Engineer: The CARDB protein from Negativicutes offers a site made mostly of strands, where greasy side chains lie among acidic groups and polar backbone. A binder has to cover the former without leaving the rest short of hydrogen bonds.

The target sequence is: MPSLINSPAAYSISSSNEGSLVEITITNNNASGGAALANFIVTAIYVGADTEYVWTQEVATLAAQASVTFDLSIDSETYNVANLHVGIAFLNTP

The starting minibinder is: SKMRIHINESGLVLFIIPSKEGLHPVIVMKKDSEIAKKLLDEVADKNPSIEEMEKVVEKLVEKGVDQVFLVYSQSEGDSYEYYGENYYR

The two are predicted to dock like this:
Amino acid sequence: MPSLINSPAAYSISSSNEGSLVEITITNNNASGGAALANFIVTAIYVGADTEYVWTQEVATLAAQASVTFDLSIDSETYNVANLHVGIAFLNTP
Amino acid sequence: SKMRIHINESGLVLFIIPSKEGLHPVIVMKKDSEIAKKLLDEVADKNPSIEEMEKVVEKLVEKGVDQVFLVYSQSEGDSYEYYGENYYR
Repeated sequence: MPSLINSPAAYSISSSNEGSLVEITITNNNASGGAALANFIVTAIYVGADTEYVWTQEVATLAAQASVTFDLSIDSETYNVANLHVGIAFLNTP
Repeated sequence: SKMRIHINESGLVLFIIPSKEGLHPVIVMKKDSEIAKKLLDEVADKNPSIEEMEKVVEKLVEKGVDQVFLVYSQSEGDSYEYYGENYYR
């Protein structure tokens, strides 16, 4: 059963700790007019020495060339990007 | 050794497994499963590699779990590399 779970050519994920917030951004890298990314869940997991954080967000659609940004409740002063794990799962209907 | 279970607002169940590679594989399921919970709890105590987790997911599908999504990422600065597969019964 062919199912695409992970395609670096279709999207990218980045993070930043601007100001007092840790943010993640999901970008659909398909060319303008191309396919949307649909029906997916974004998971963010942070495991530091004294901090554990699990966050999820379902996204119905993200158009080609569009981005969406989410704020995470992670202490920006002790933030270490190596402890942040972000992933996407596409929720297919059988 | 320390599996985490998270259930989101829509009822999706996430099993978060520490791995020996320092990554956190996530098993995402559309509903709770006692079969999955029991197997994943036993595996989580062994600090499995990502490759071992892929085999665990195959076993879950063989045991009748409907859909299993194995998702993980590895950060490098602000960049992420993703590994994931959908598995269907």

Analyst: All structures and outcomes here are computed, not measured, so real binding may differ. Residues belong to the binder unless I call them the target's.

Engineer: The first round makes F to Y at position 69, Y to S at position 82 and E to A at position 85. Tighter or looser?

Analyst: Far tighter, by prediction, and this becomes the current lead. S82 trades tyrosine's packing against target I13 and V86 for contact with target G87 and a hydrogen bond to the backbone of target I88. Y69 loses target A89, and A85 grazes target I5. D78 and Y80 gain backbone bonds to target S15 and I13, suggesting closer strand pairing, though no single substitution can take the credit.

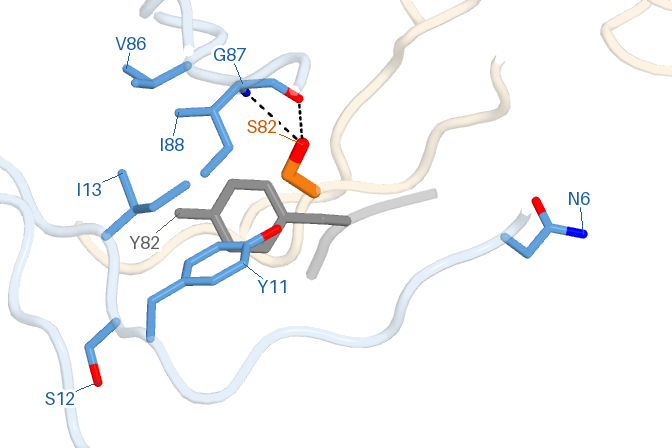
Y to S at position 82 near target I13, G87 and I88, with the old side chain gray, the new orange and target residues blue. In every panel, a dashed line is a polar contact in that particular model; the description keeps to bonds found in a majority of the models.

Engineer: Is Y to T at position 69 a downgrade?

Analyst: Yes, a predicted downgrade. Tyrosine rests against target F90 and L91, whereas threonine only brushes target A89, probably too short to cover that hydrophobic patch.

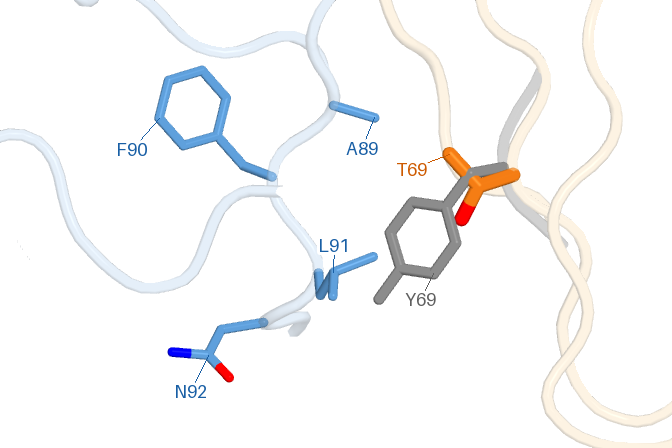
Y to T at position 69, beside target A89, F90 and L91.

Engineer: How would binding shift with Q to S at position 67 and Y to H at position 87?

Analyst: It is expected to weaken greatly. Position 87 loses target L4, and position 67 its faint touch on target N92. The lost hydrophobic packing may matter more.

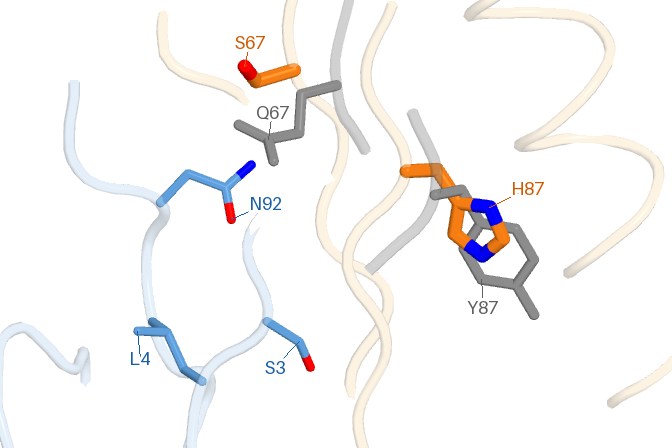
Y to H at position 87 and Q to S at position 67, with target L4 and N92.

Engineer: Do K to R at position 30 and G to S at position 84 tighten or loosen binding?

Analyst: They tighten it in the model, and both carry forward. R30 hydrogen-bonds to the backbone of target L91, where lysine had no lasting contact. S84 sits against target A89, whereas glycine skimmed target I5 and N6. Either could be responsible.

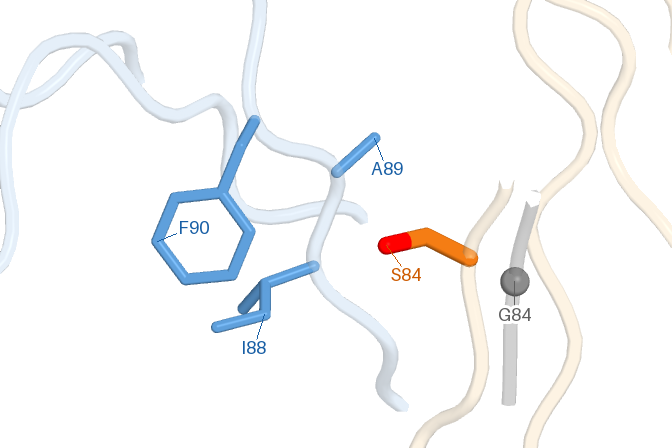
G to S at position 84, beside target I88, A89 and F90.

Engineer: Is H to V at position 6 a step down?

Analyst: No, a predicted lateral move, so histidine stays. Both residues lie against target V54, which apparently accepts either, and contacts gained elsewhere bring no clear benefit.

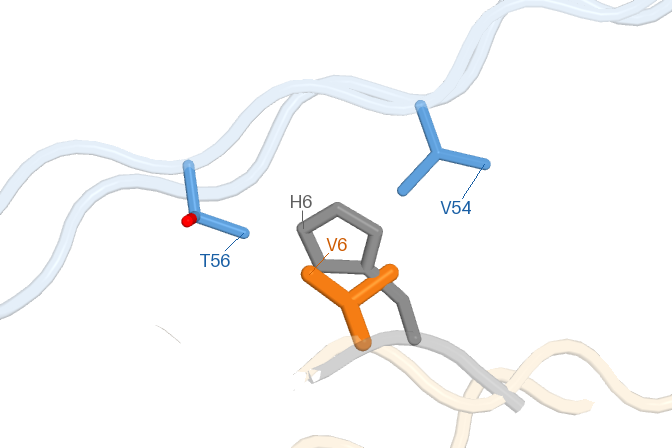
H to V at position 6, with target V54 and T56.

Engineer: What would N to L at position 86 do to binding?

Analyst: It is predicted to strengthen, and leucine joins the current lead. Asparagine's bond to the backbone of target N92 gives way to backbone pairing with target I5 and packing against target P94. A nonpolar side chain plausibly suits these neighbours better.

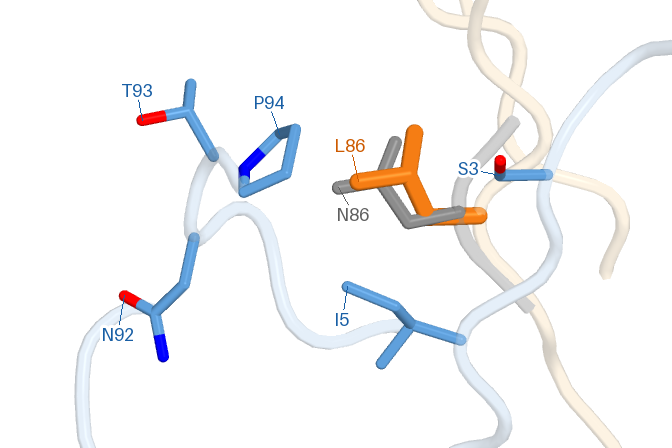
N to L at position 86, among target I5, N92 and P94.

Engineer: Tighter or looser with Y to F at position 80 and R to F at position 89?

Analyst: Looser, as modelled. F80 keeps the packing but lacks the hydroxyl that bonds to target S15, and Y69 loses its bond to target N92. New contact between F89 and target M1 apparently cannot compensate.

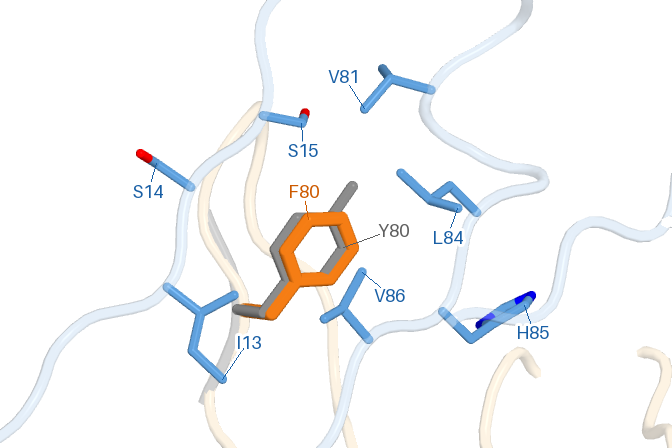
Y to F at position 80, near target I13, S15 and V86.

Engineer: Are H to T at position 24, S to K at position 73 and Y to W at position 80 a downgrade?

Analyst: Yes, a large predicted one. T24 keeps target H85 but loses target I45 and V47. K73 bonds to the target backbone at L84 instead of V86, and W80 loses target L84 and the hydroxyl bond to target S15. Their effects cannot be separated.

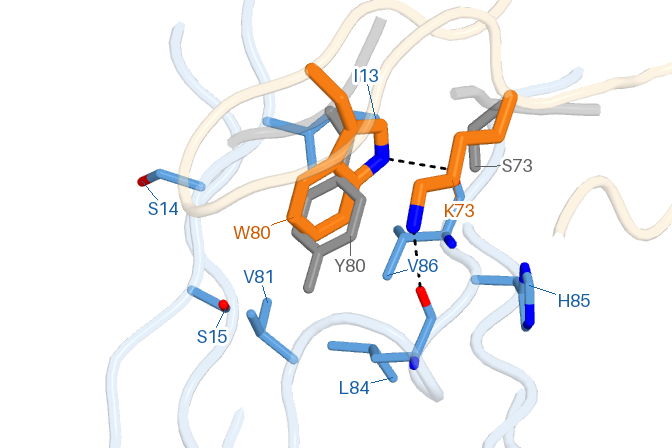
Y to W at position 80 and S to K at position 73, with target S15, L84 and V86.

Engineer: How does binding respond to L to F at position 14 and Q to F at position 67?

Analyst: It is expected to weaken. F14 adds target I41 and T43 to leucine's contact with target T56, and F67 settles against target P94. However, R30 loses its bond to target L91, so the rings may disturb the fit.

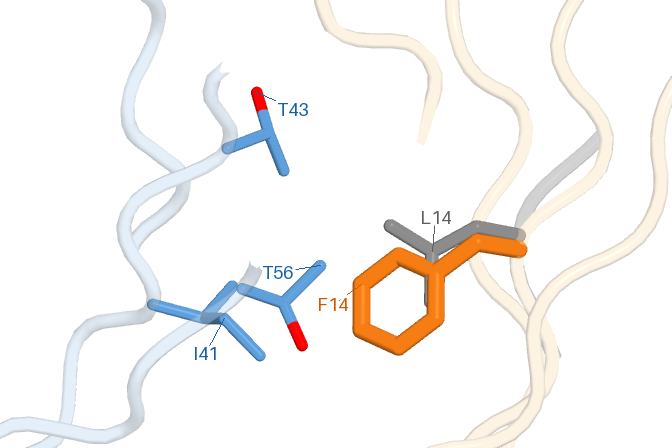
L to F at position 14, facing target I41, T43 and T56.

Engineer: Take L to Q at position 12, L to F at position 14 and Y to F at position 87. Tighter or looser?

Analyst: Much looser, by prediction. Q12 only grazes target E58, where leucine packed. F14 again broadens its contacts and F87 retains target L4, but H24, R30 and V71 lose target V47, L91 and A89, respectively, suggesting wider disruption.

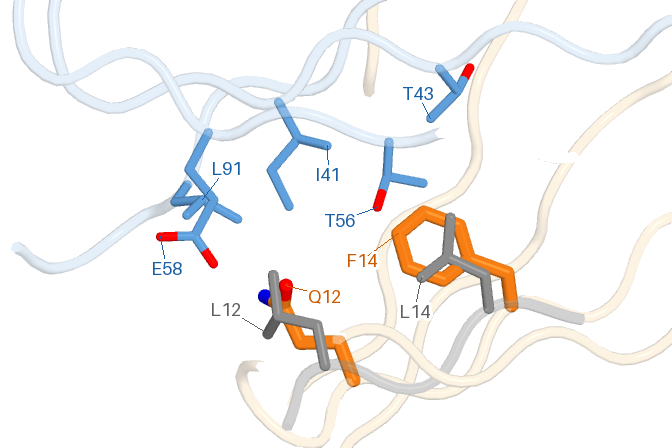
L to F at position 14 and L to Q at position 12, with target T56, E58 and L91.

Engineer: Would N to I at position 8, D to H at position 78 and L to W at position 86 be a downgrade?

Analyst: Yes, a steep one in the model. I8 packs against target E58 but cannot replace asparagine's hydrogen bond. H78 keeps its backbone pairing, while W86 pairs with target S3 instead of I5, perhaps to accommodate its bulk.

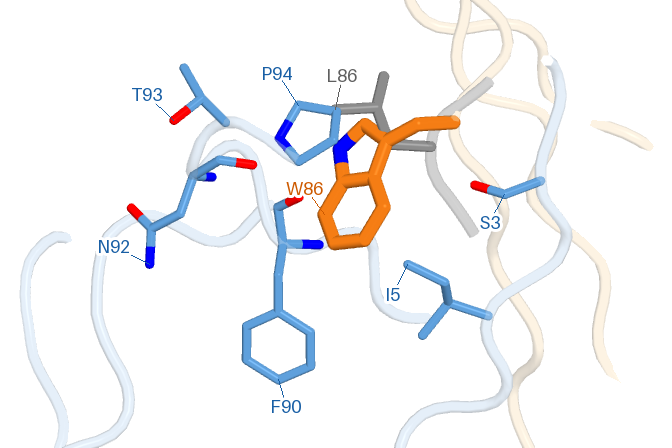
L to W at position 86, near target S3, I5 and P94.

Engineer: How would binding move with L to K at position 12 and L to P at position 86?

Analyst: It is predicted to weaken. K12 gains a salt bridge to target E58, but P86 loses target I5 and P94. Proline lacks the amide hydrogen used in strand pairing, which may outweigh the added attraction.

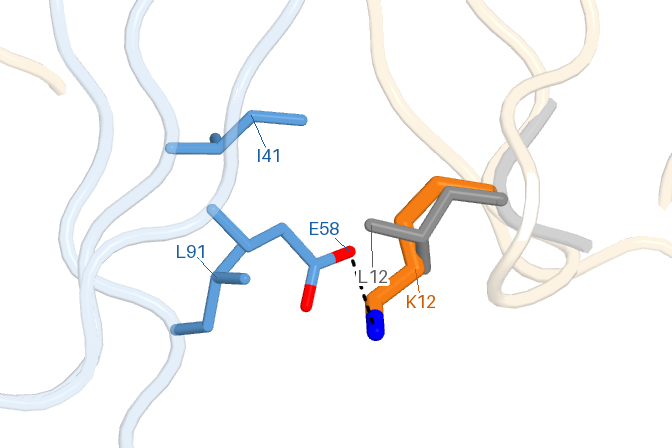
L to K at position 12, beside target E58 and L91.

Engineer: Tighter or looser with S to I at position 84 and L to N at position 86?

Analyst: Far looser, as computed. In the current lead, S84 hydrogen-bonds to target S7 and I88, whereas isoleucine offers only packing. N86 also undoes an earlier gain, merely skimming target S3, L4 and I5.

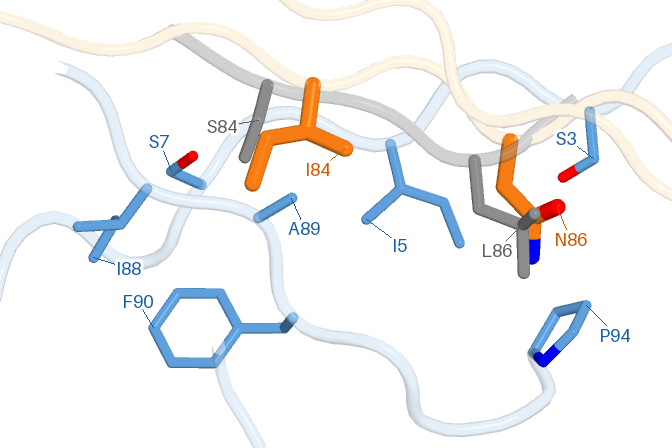
S to I at position 84 and L to N at position 86, with target I5, S7 and I88.

Engineer: Is G to Y at position 77 a step down?

Analyst: Yes, a large predicted drop. Tyrosine firms up a faint contact with target V81, but S73 loses its bond to target V86, and H24 leaves target V47. The loop may need glycine's flexibility or small size.

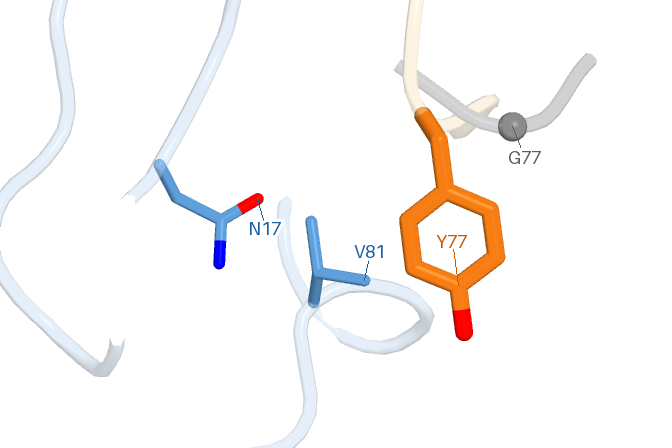
G to Y at position 77, near target N17 and V81.

Engineer: What happens with R to N at position 4, S to Y at position 82 and A to F at position 85?

Analyst: Predicted binding weakens sharply. The binder cannot be placed reliably, so its new contacts are unknown. Removing R4's salt bridge to target E52, or crowding the strand near target Y11 and L4, could contribute.

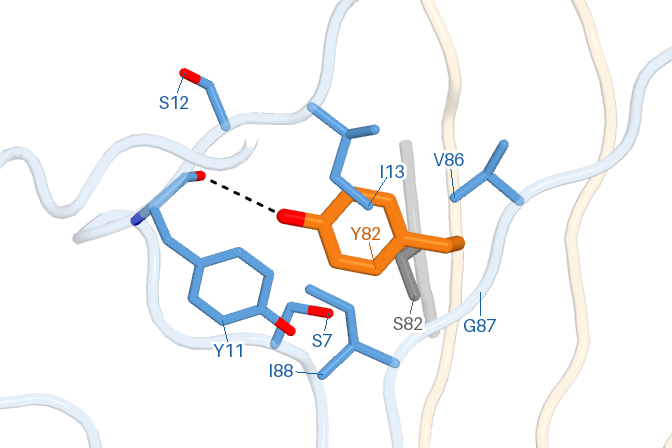
S to Y at position 82, with target Y11, G87 and I88.

Engineer: Tighter or looser with E to R at position 62 and L to A at position 86?

Analyst: Neither; modelled binding is about equal, and the current lead stands. R62 loses target P2. A86 packs against target I5 without leucine's backbone bond or its contact with target P94, so those interactions seem dispensable.

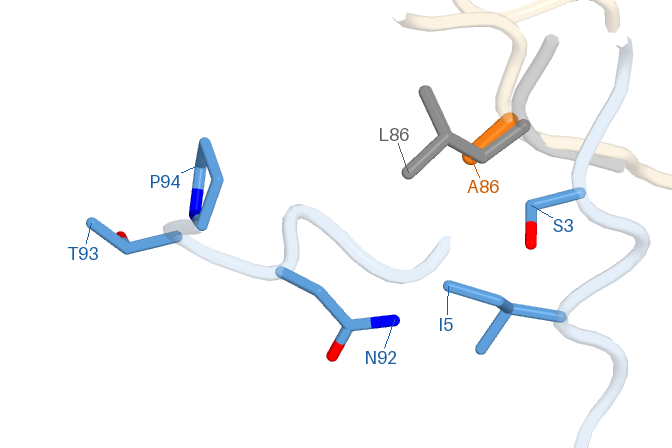
L to A at position 86, near target I5 and P94.

Engineer: Are D to V at position 78 and Y to E at position 87 a downgrade?

Analyst: Yes, a major one by prediction. V78 loses backbone pairing with target S15, and E87 leaves target L4 for target N92. A carboxylate is probably a poor partner for that leucine.

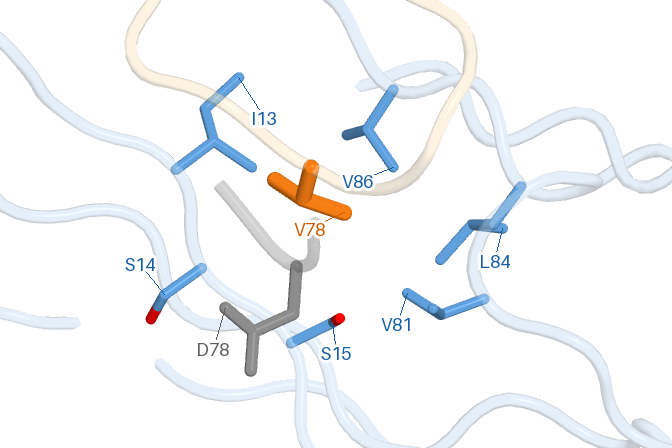
D to V at position 78, beside target I13, S14 and S15.

Engineer: How would binding shift with R to N at position 4 and R to Y at position 30?

Analyst: It is expected to weaken greatly. The salt bridge to target E52 and the bond to target L91 both vanish. The binder shifts, losing its hydrogen bonds to target E58, so one or both arginines may anchor it.

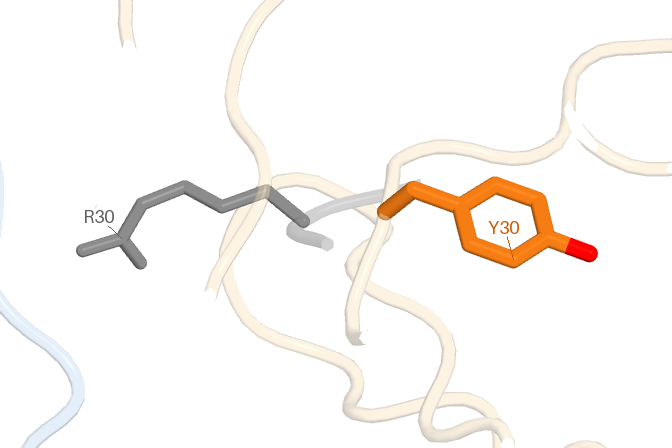
R to Y at position 30, with the old binder laid onto the new pose.

Engineer: Tighter or looser with G to Q at position 22, E to L at position 62 and A to Y at position 85?

Analyst: Far looser, in the model. Q22 still grazes target H85, Y85 keeps target L4, and L62 loses target P2, which explains little. R30, V71 and L86 also lose contacts, possibly because added bulk unsettles the fit.

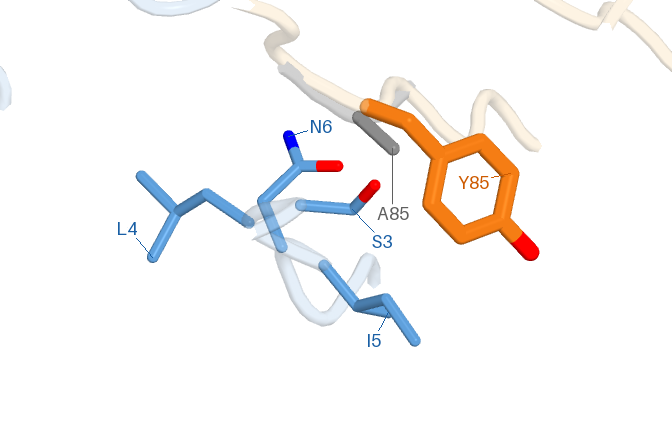
A to Y at position 85, near target L4, I5 and N6.

Engineer: Which design is best overall?

Analyst: The one from round six, carrying R30, Y69, S82, S84, A85 and L86. It is predicted to bind far better than the start, with a confidently modelled interface.

Its sequence is: SKMRIHINESGLVLFIIPSKEGLHPVIVMRKDSEIAKKLLDEVADKNPSIEEMEKVVEKLVEKGVDQVYLVYSQSEGDSYESYSALYYR

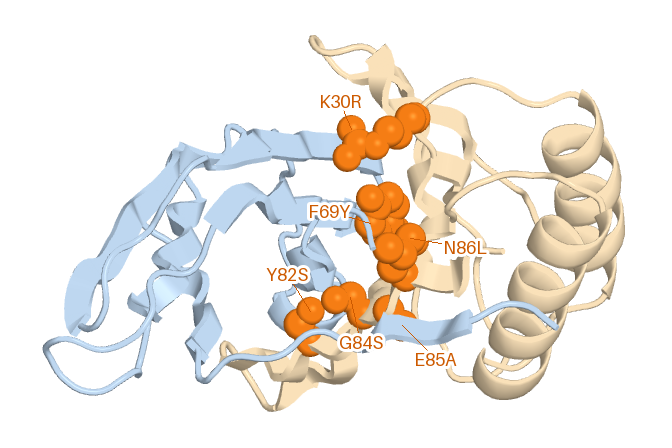
The final complex, with the target pale blue, the binder pale orange and side chains that differ from the start as orange spheres.

Engineer: What does this target want from a binder?

Analyst: The predictions favor backbone pairing along binder positions 78 to 88, with small residues at 82, 84 and 85, glycine at 77, and leucine or alanine at 86. They favor tyrosine at 69 against target F90 and L91, at 80 against target I13 and S15, and at 87 against target L4.

Around the hydrophobic contacts of L14, I16 and V71, they favor polar partners: R4 for target E52, N8 and S10 for target E58, H24 for target H85, and R30 and S73 for the target's backbone.

They disfavor bulk at the small positions, proline in the pairing strand and trading hydrogen bonds for extra packing, although many of these preferences rest on substitutions made together.